Scientist: The target is 1,4-dihydroxy-6-naphthoate synthase from Paenibacillus, possibly just one domain: MVKPNLFCKVFIDTEIHQDELLHLINSEISGEVNKLEITNSTLIIEIRKNVEFDSVRSENLSDGFLFYKYYLEIEPFSEVVERDYIKAVADLLKKLWESNIGAVAACDFEDLLPRNSR

The starting minibinder is: RNFLSFERDGNRIIISASEEFEPYVRELFLNDGDDEDVEELTEETRAFLEEVFAEVENRDEIRSVRSQLARIFGGTGLGKLALQVKNEALAQ

A model of the two together, with the target as the first chain:
């Protein structure tokens, strides 16, 4: 039995600046910030600019999220219980959607995450 | 270089990338990397992906493979290539 890979990328479609995105994410997770990385007791998040950003492709392809402006790299902090980690990722996705920010998760546990019904 | 591998684990195809893969790829595409190194990486990645999709037996496996490719290649400079190979495989 192979344990699921808990590393997750979340592709972010937004016009806001990177620092504003960092602040929004930390409003949800209340972690310690170091440059573009946020760490709390549950997860470590790093914000990255997508070198493949392309607004035309992002709007015109079924996998257009691969061309969004940013993505997050998310991994569990230490030996966090898997269920608590997955819930934290789910809550972050919901926060982003509530803020009208497009967000698509790519990970081995996508079926356990909420879907953006829109 | 042995950055990428895959294996069949029952009804799933599991794709693995070494820890060095994503940093190497990002550095190559963000900086003025050697054109020969870029071409070699691109051809190796294409060949690898073609082998992965040759192992796909049904459309249910495609969703899992797509998710893994997005996790591994997305944001690195190879995301477009991964999408192209997937689309070519599905068109066949």
């Amino acid at each position: 039995m192979v344990k699921p890979n808990l590393f997750c990328k979340v592709f972010i479609d937004t016009e806001i600046h990177q620092d504003e995105l960092l602040h929004l994410i930390n409003s949800e997770i209340s972690g310690e910030v170091n440059k573009l990385e946020i760490t709390n007791s549950t997860l470590i998040i790093e914000i990255r600019k997508n070198v493949e950003f392309d607004s035309v492709r992002s709007e015109n392809l079924s996998d257009g999220f691969l061309f969004y402006k940013y993505y997050l790299e998310i991994e569990p902090f230490s030996e966090v219980v898997e269920r608590d980690y997955i819930k934290a990722v789910a809550d972050l996705l919901k926060k982003l959607w509530e803020s009208n920010i497009g967000a698509v998760a790519a990970c081995d546990f996508e079926d356990l995450l909420p879907r953006n019904s829109r | 270089r042995n950055f990428l591998s895959f294996e069949r684990d029952g009804n799933r195809i599991i794709i693995s990338a070494s820890e060095e893969f994503e940093p190497y790829v990002r550095e190559l595409f963000l900086n003025d990397g050697d054109d020969e190194d870029v071409e070699e990486l691109t051809e190796e990645t294409r060949a690898f992906l073609e082998e992965v999709f040759a192992e796909v037996e049904n459309r249910d496996e495609i969703r899992s493979v797509r998710s893994q490719l997005a996790r591994i290649f997305g944001g690195t400079g190879l995301g477009k290539l991964a999408l192209q190979v997937k689309n070519e495989a599905l068109a066949q």

Colleague: All structures and binding effects here come from evaluating computer-generated interfaces, not from measurement.

Scientist: After E50R/R63K, how well does this binder bind?

Colleague: Probably better than before, so this variant becomes the reference. Binder position 50, in helix 2, makes no lasting target contact with either side chain. In helix 3, K63 loses arginine's salt bridge to the target's D111 and stays near the target's similarly charged R115. These contacts don't explain the gain, and neither swap can take sole credit.

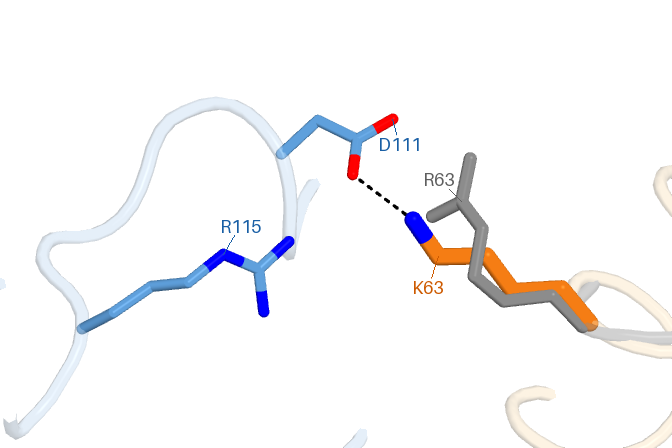
R63K near the target's D111 and R115, with the old side chain gray, the new one orange and target residues blue. Only one of the repeated predictions is pictured each time, with dashes for its possible hydrogen bonds; the text counts only contacts that most of the models share.

Scientist: Evaluate E22Y/G79R: better binder, worse binder, or equivalent?

Colleague: A far worse binder, by prediction, with no reliable placement on the target. In the reference, E22 in helix 1 forms a salt bridge with the target's K9, and G79 in helix 4 makes a backbone hydrogen bond to the target's E52. Tyrosine removes the charge, and arginine may crowd that close backbone approach. Either could be responsible.

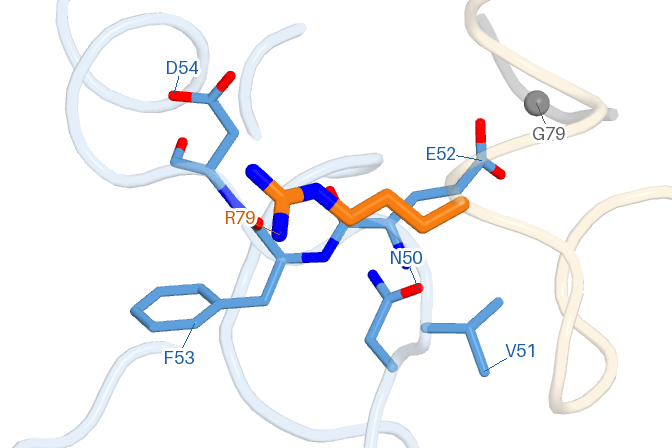
G79R overlaid on the reference pose, beside target residues N50 through D54.

Scientist: Would Q68H/G75Q help or hurt the interaction?

Colleague: It's predicted to hurt badly, leaving the binding mode uncertain. Q68 in helix 3 only grazes the target's D108, whereas G75, in the following loop, hydrogen-bonds through its backbone to the target's Y71. Glycine fits spaces and turns that other residues can't, so I suspect G75Q, though it isn't tested alone.

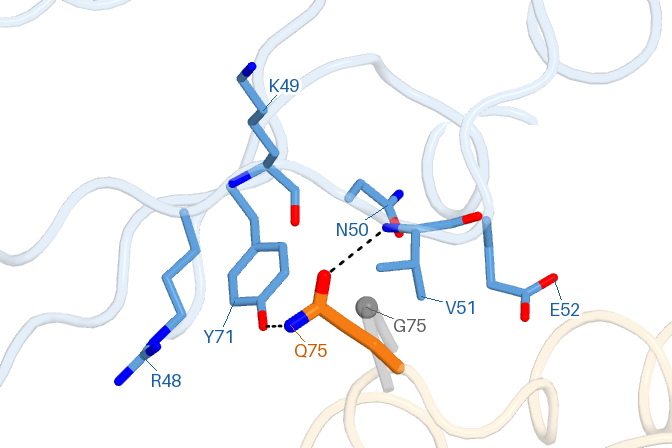
G75Q with the target's R48 through E52 and Y71.

Scientist: Does F73K weaken or strengthen the association?

Colleague: It greatly weakens the predicted association, and no convincing complex emerges. The binder's F73, in helix 3, has only marginal contact with the target's E52, so lost contacts explain little. The ring may instead support the binder's own core beside the glycine loop, a job that suits charged lysine poorly.

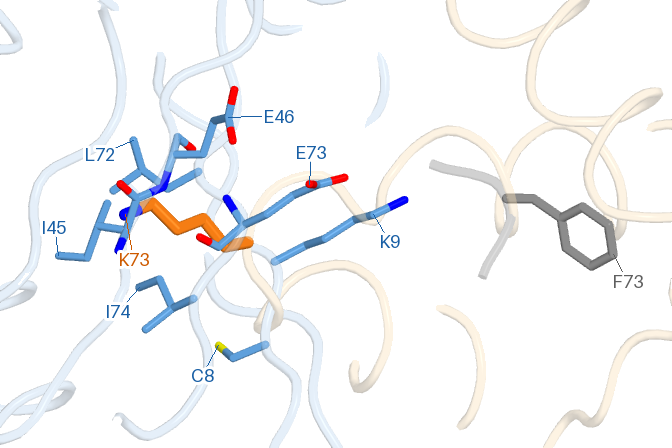
F73K overlaid on the reference pose, with target residues including K9, E46 and E73.

Scientist: Does E22K/L69P hurt binding?

Colleague: Yes, predicted binding falls sharply, with no dependable pose. The binder's E22 pairs with the target's K9 but also lies near the target's negative E73, so reversing its charge could cut either way. L69 has no persistent target contact, but it sits in helix 3, which proline could disrupt. This pair can't separate the effects.

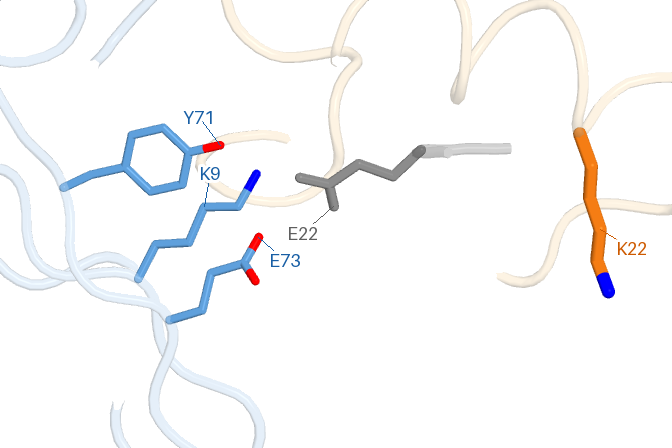
E22K overlaid on the reference pose, near the target's K9, Y71 and E73.

Scientist: I'm deciding whether to order E22H. Does it bind better or worse than the reference?

Colleague: Neither, it's predicted to be about the same, so the reference stays. Histidine only brushes the target's K9, giving up the salt bridge, but it also removes the negative charge beside the target's E73. The loss and the relief may cancel.

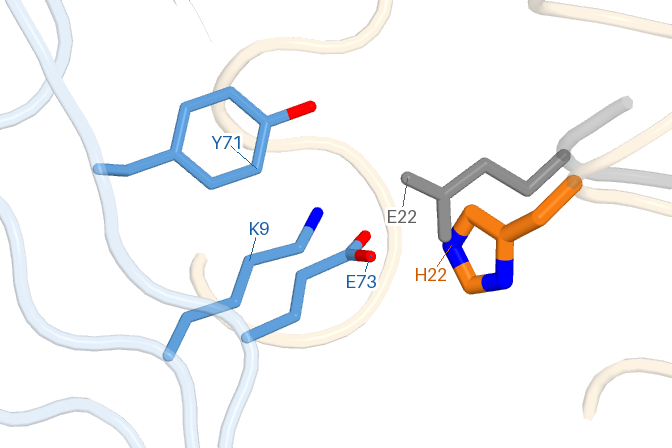
E22H beside the target's K9, Y71 and E73.

Scientist: How well does the binder do after R66K/G75L?

Colleague: Probably much less well, and its position becomes unclear. R66 in helix 3 rests against the target's D63 and forms a salt bridge with it. Lysine keeps the charge but has less reach. Leucine adds bulk where the binder's G75 backbone bonds to the target's Y71. That loop glycine is again a suspect, though R66K may contribute.

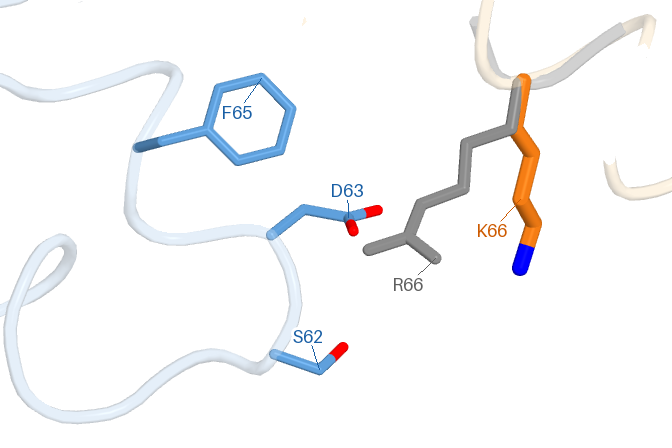
R66K overlaid on the reference pose, with the target's S62, D63 and F65.

Scientist: Is L78Y a better, worse or equivalent binder?

Colleague: Equivalent in the predictions, so it isn't kept. At this helix 4 position, leucine and tyrosine both just skim the target's E52. The larger ring apparently fits without adding anything useful.

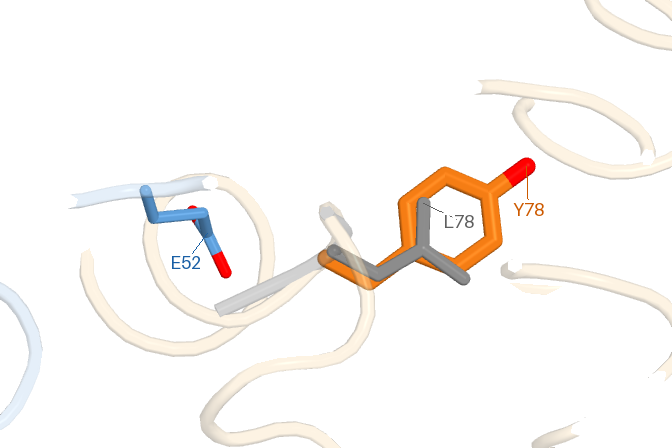
L78Y near the target's E52.

Scientist: Would R71I/G74S help or hurt?

Colleague: It's expected to hurt severely, with no trustworthy arrangement of the pair. R71 in helix 3 lies against the target's N5 and F7, forms a salt bridge with its D108, and hydrogen-bonds through the backbone to its K9. The binder's loop residue G74 also makes a backbone bond to that lysine. Isoleucine can't supply the charge, and serine may strain the turn, so both are plausible causes.

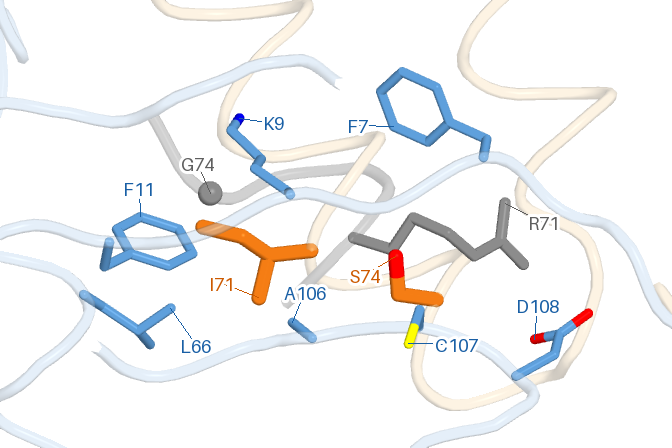
R71I/G74S with target residues including F7, K9 and D108.

Scientist: Does L83K weaken or strengthen the association?

Colleague: It weakens it in the model. L83 in helix 4 nestles against the target's D63 and F67. Lysine keeps those contacts and reaches the target's L61, but forms no salt bridge, and the binder's G75 loses its bond to the target's Y71. This largely greasy patch seems to prefer a nonpolar side chain.

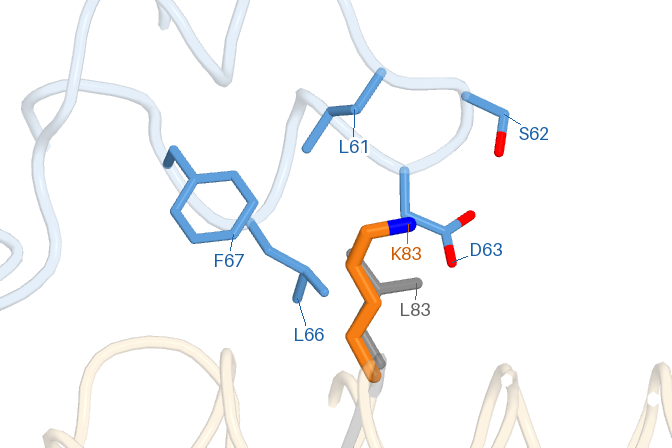
L83K among the target's L61, S62, D63, L66 and F67.

Scientist: Does L78K/K86R hurt binding?

Colleague: Yes, the predicted drop is large. Locally, these helix 4 swaps change little: K78 still only grazes the target's E52, and R86 keeps the salt bridge to the target's D63 while lying closer against it. Elsewhere, the binder's R26 loses its salt bridge to the target's E73, S67 its hydrogen bond to the target's E110, and G75 switches its bond from the target's Y71 to E52. Some new packing appears, but apparently doesn't compensate. Which swap drives this is unclear.

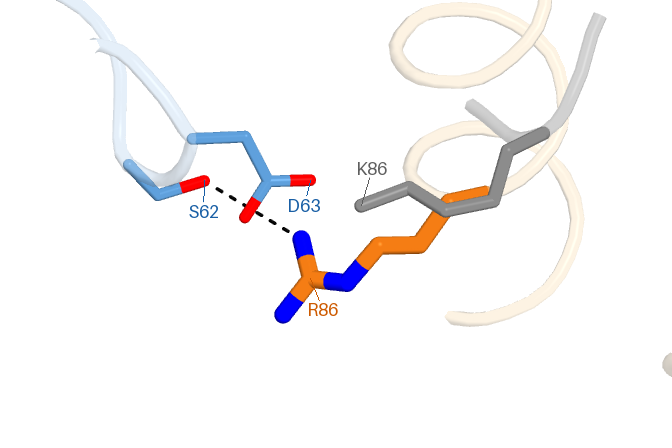
K86R beside the target's S62 and D63.

Scientist: Suppose I order E22K alone. Is it better or worse than the reference?

Colleague: Better; predicted binding improves, and this becomes the reference. Lysine gives up the salt bridge to the target's K9 and forms one with the target's E73, turning a repulsion into an attraction. Histidine only removed the repulsion, which may be why it broke even. The gain comes despite the binder's G75 losing its bond to the target's Y71. It also points to proline as the trouble in E22K/L69P.

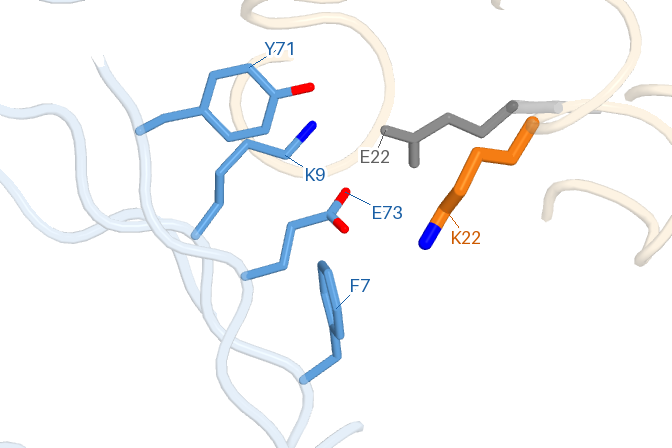
E22K with the target's F7, K9, Y71 and E73.

Scientist: After G75L/G77R, how well does it bind?

Colleague: Probably far less well, with no credible docking. In the reference, the loop's G75 is lightly hemmed in by the target's F11, N50, V51, E52, L66 and Y71, while G77 makes a backbone hydrogen bond to the target's E52. Large side chains may keep the loop from settling there. Every variant replacing G75 has fared badly, though always with a second swap.

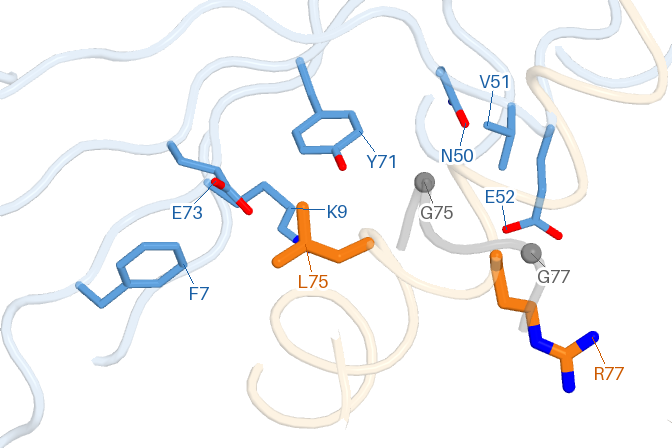
G75L/G77R overlaid on the reference pose, with target residues including N50, V51, E52 and Y71.

Scientist: Evaluate L30N/L78M: better, worse or equivalent?

Colleague: Worse, as modelled. L30 in helix 1 sits against the target's V51, and the smaller, polar asparagine hardly reaches it. The binder's M78 skims the target's E52 just as leucine does. Lost packing at position 30 is the visible difference, but methionine can't be cleared.

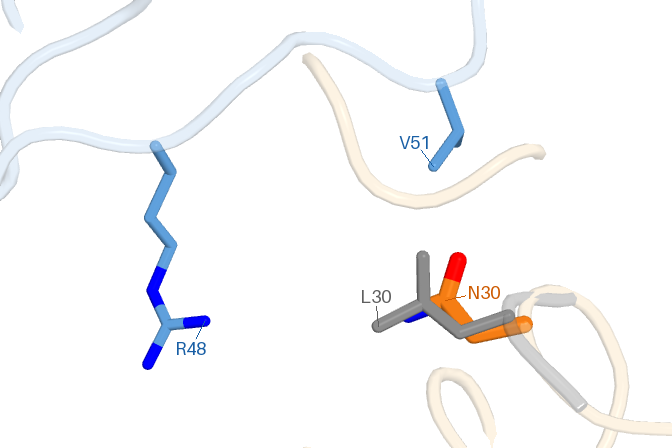
L30N near the target's R48 and V51.

Scientist: Would R12D/K63I help or hurt the interaction?

Colleague: It hurts a great deal in the predictions. Binder position 12, in strand 2, has no stable target contact before or after. In the current reference, K63 does form a salt bridge with the target's D111, while isoleucine finds no partner. The binder shifts, and its K22 loses the bridge to the target's E73. Position 63 may serve as a charged anchor, although R12D also makes the binder more negative.

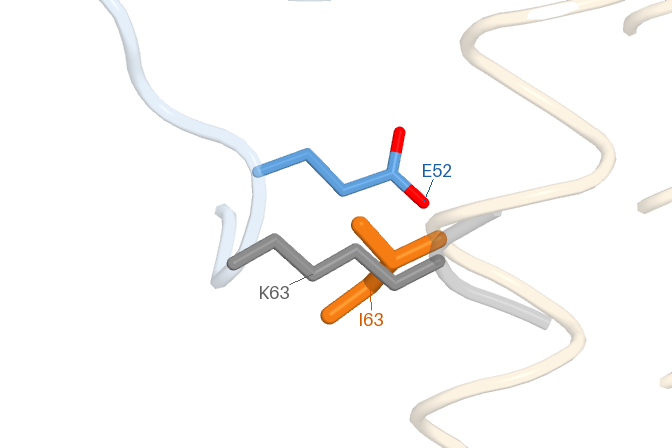
K63I with the target's E52, the old binder overlaid on the new pose.

Scientist: Does N31E weaken or strengthen the association?

Colleague: It does neither in the model, and the reference stands. This binder loop position makes no sustained target contact as asparagine or glutamate, so the added charge seems to have nothing to act on.

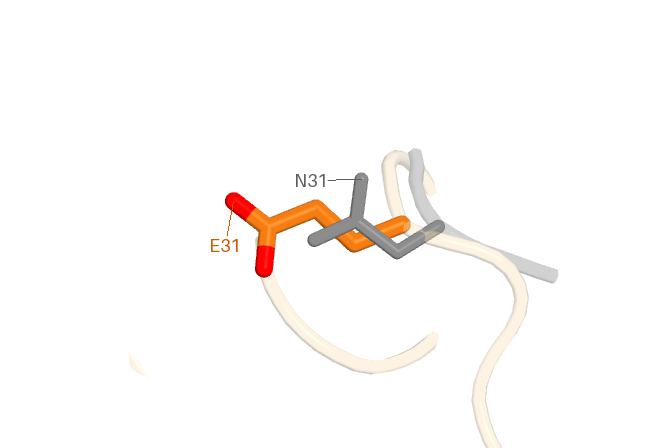
N31E, with no target residue close enough to be drawn.

Scientist: Does L30E/K80L hurt binding?

Colleague: No, it's predicted to help, and both swaps are kept. Unlike asparagine, glutamate at binder position 30 holds the contact with the target's V51, and it adds a salt bridge to the target's R48. In helix 4, L80 retains the backbone bond to the target's E52 and the contact with its F67, while removing a positive charge beside its R57. The binder's L83 also gains contact with the target's L61. Both swaps make chemical sense, but their shares are unknown.

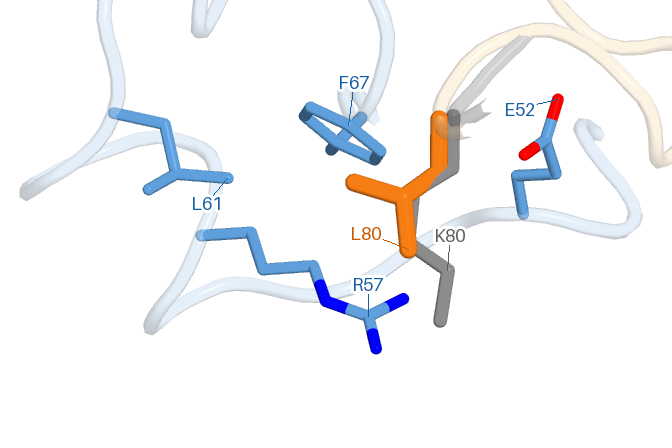
K80L with the target's E52, R57, L61 and F67.

Scientist: Which design comes out best overall?

Colleague: That one, carrying E22K/L30E/E50R/R63K/K80L. It has a confidently modelled interface and is predicted to bind far better than the start: RNFLSFERDGNRIIISASEEFKPYVRELFENDGDDEDVEELTEETRAFLREVFAEVENRDEIKSVRSQLARIFGGTGLGLLALQVKNEALAQ

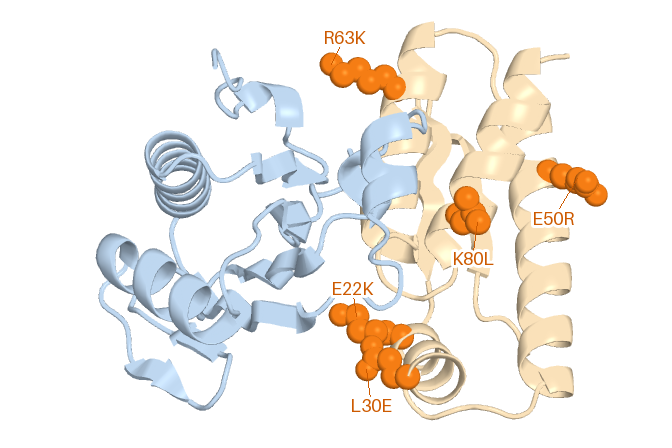
The final complex, with the target pale blue, the binder pale orange and side chains that differ from the start as orange spheres.

Scientist: So what does this target want from a binder?

Colleague: The predictions favor a glycine-rich stretch that brings the binder's backbone close to the target, with G74 bonding to the target's K9, and G75 and positions 77 to 80 to its E52.

Around that, they favor matched charges. On helix 1, K22 and R26 face the target's E73, and E30 reaches its R48 while covering its V51. On helices 3 and 4, K63 pairs with the target's D111, R71 with its D108, and R66 and K86 with its D63, while S67 hydrogen-bonds to its C107 and E110. Nonpolar side chains suit the target's aromatic patch, with the binder's A70 against F65 and its L80 and L83 against F67.

The predictions argue against lysine at binder positions 73 and 83. On evidence from paired swaps, also avoid replacing the glycines at 74, 75, 77 and 79, putting proline in helix 3, or removing the positive charges at 63 and 71.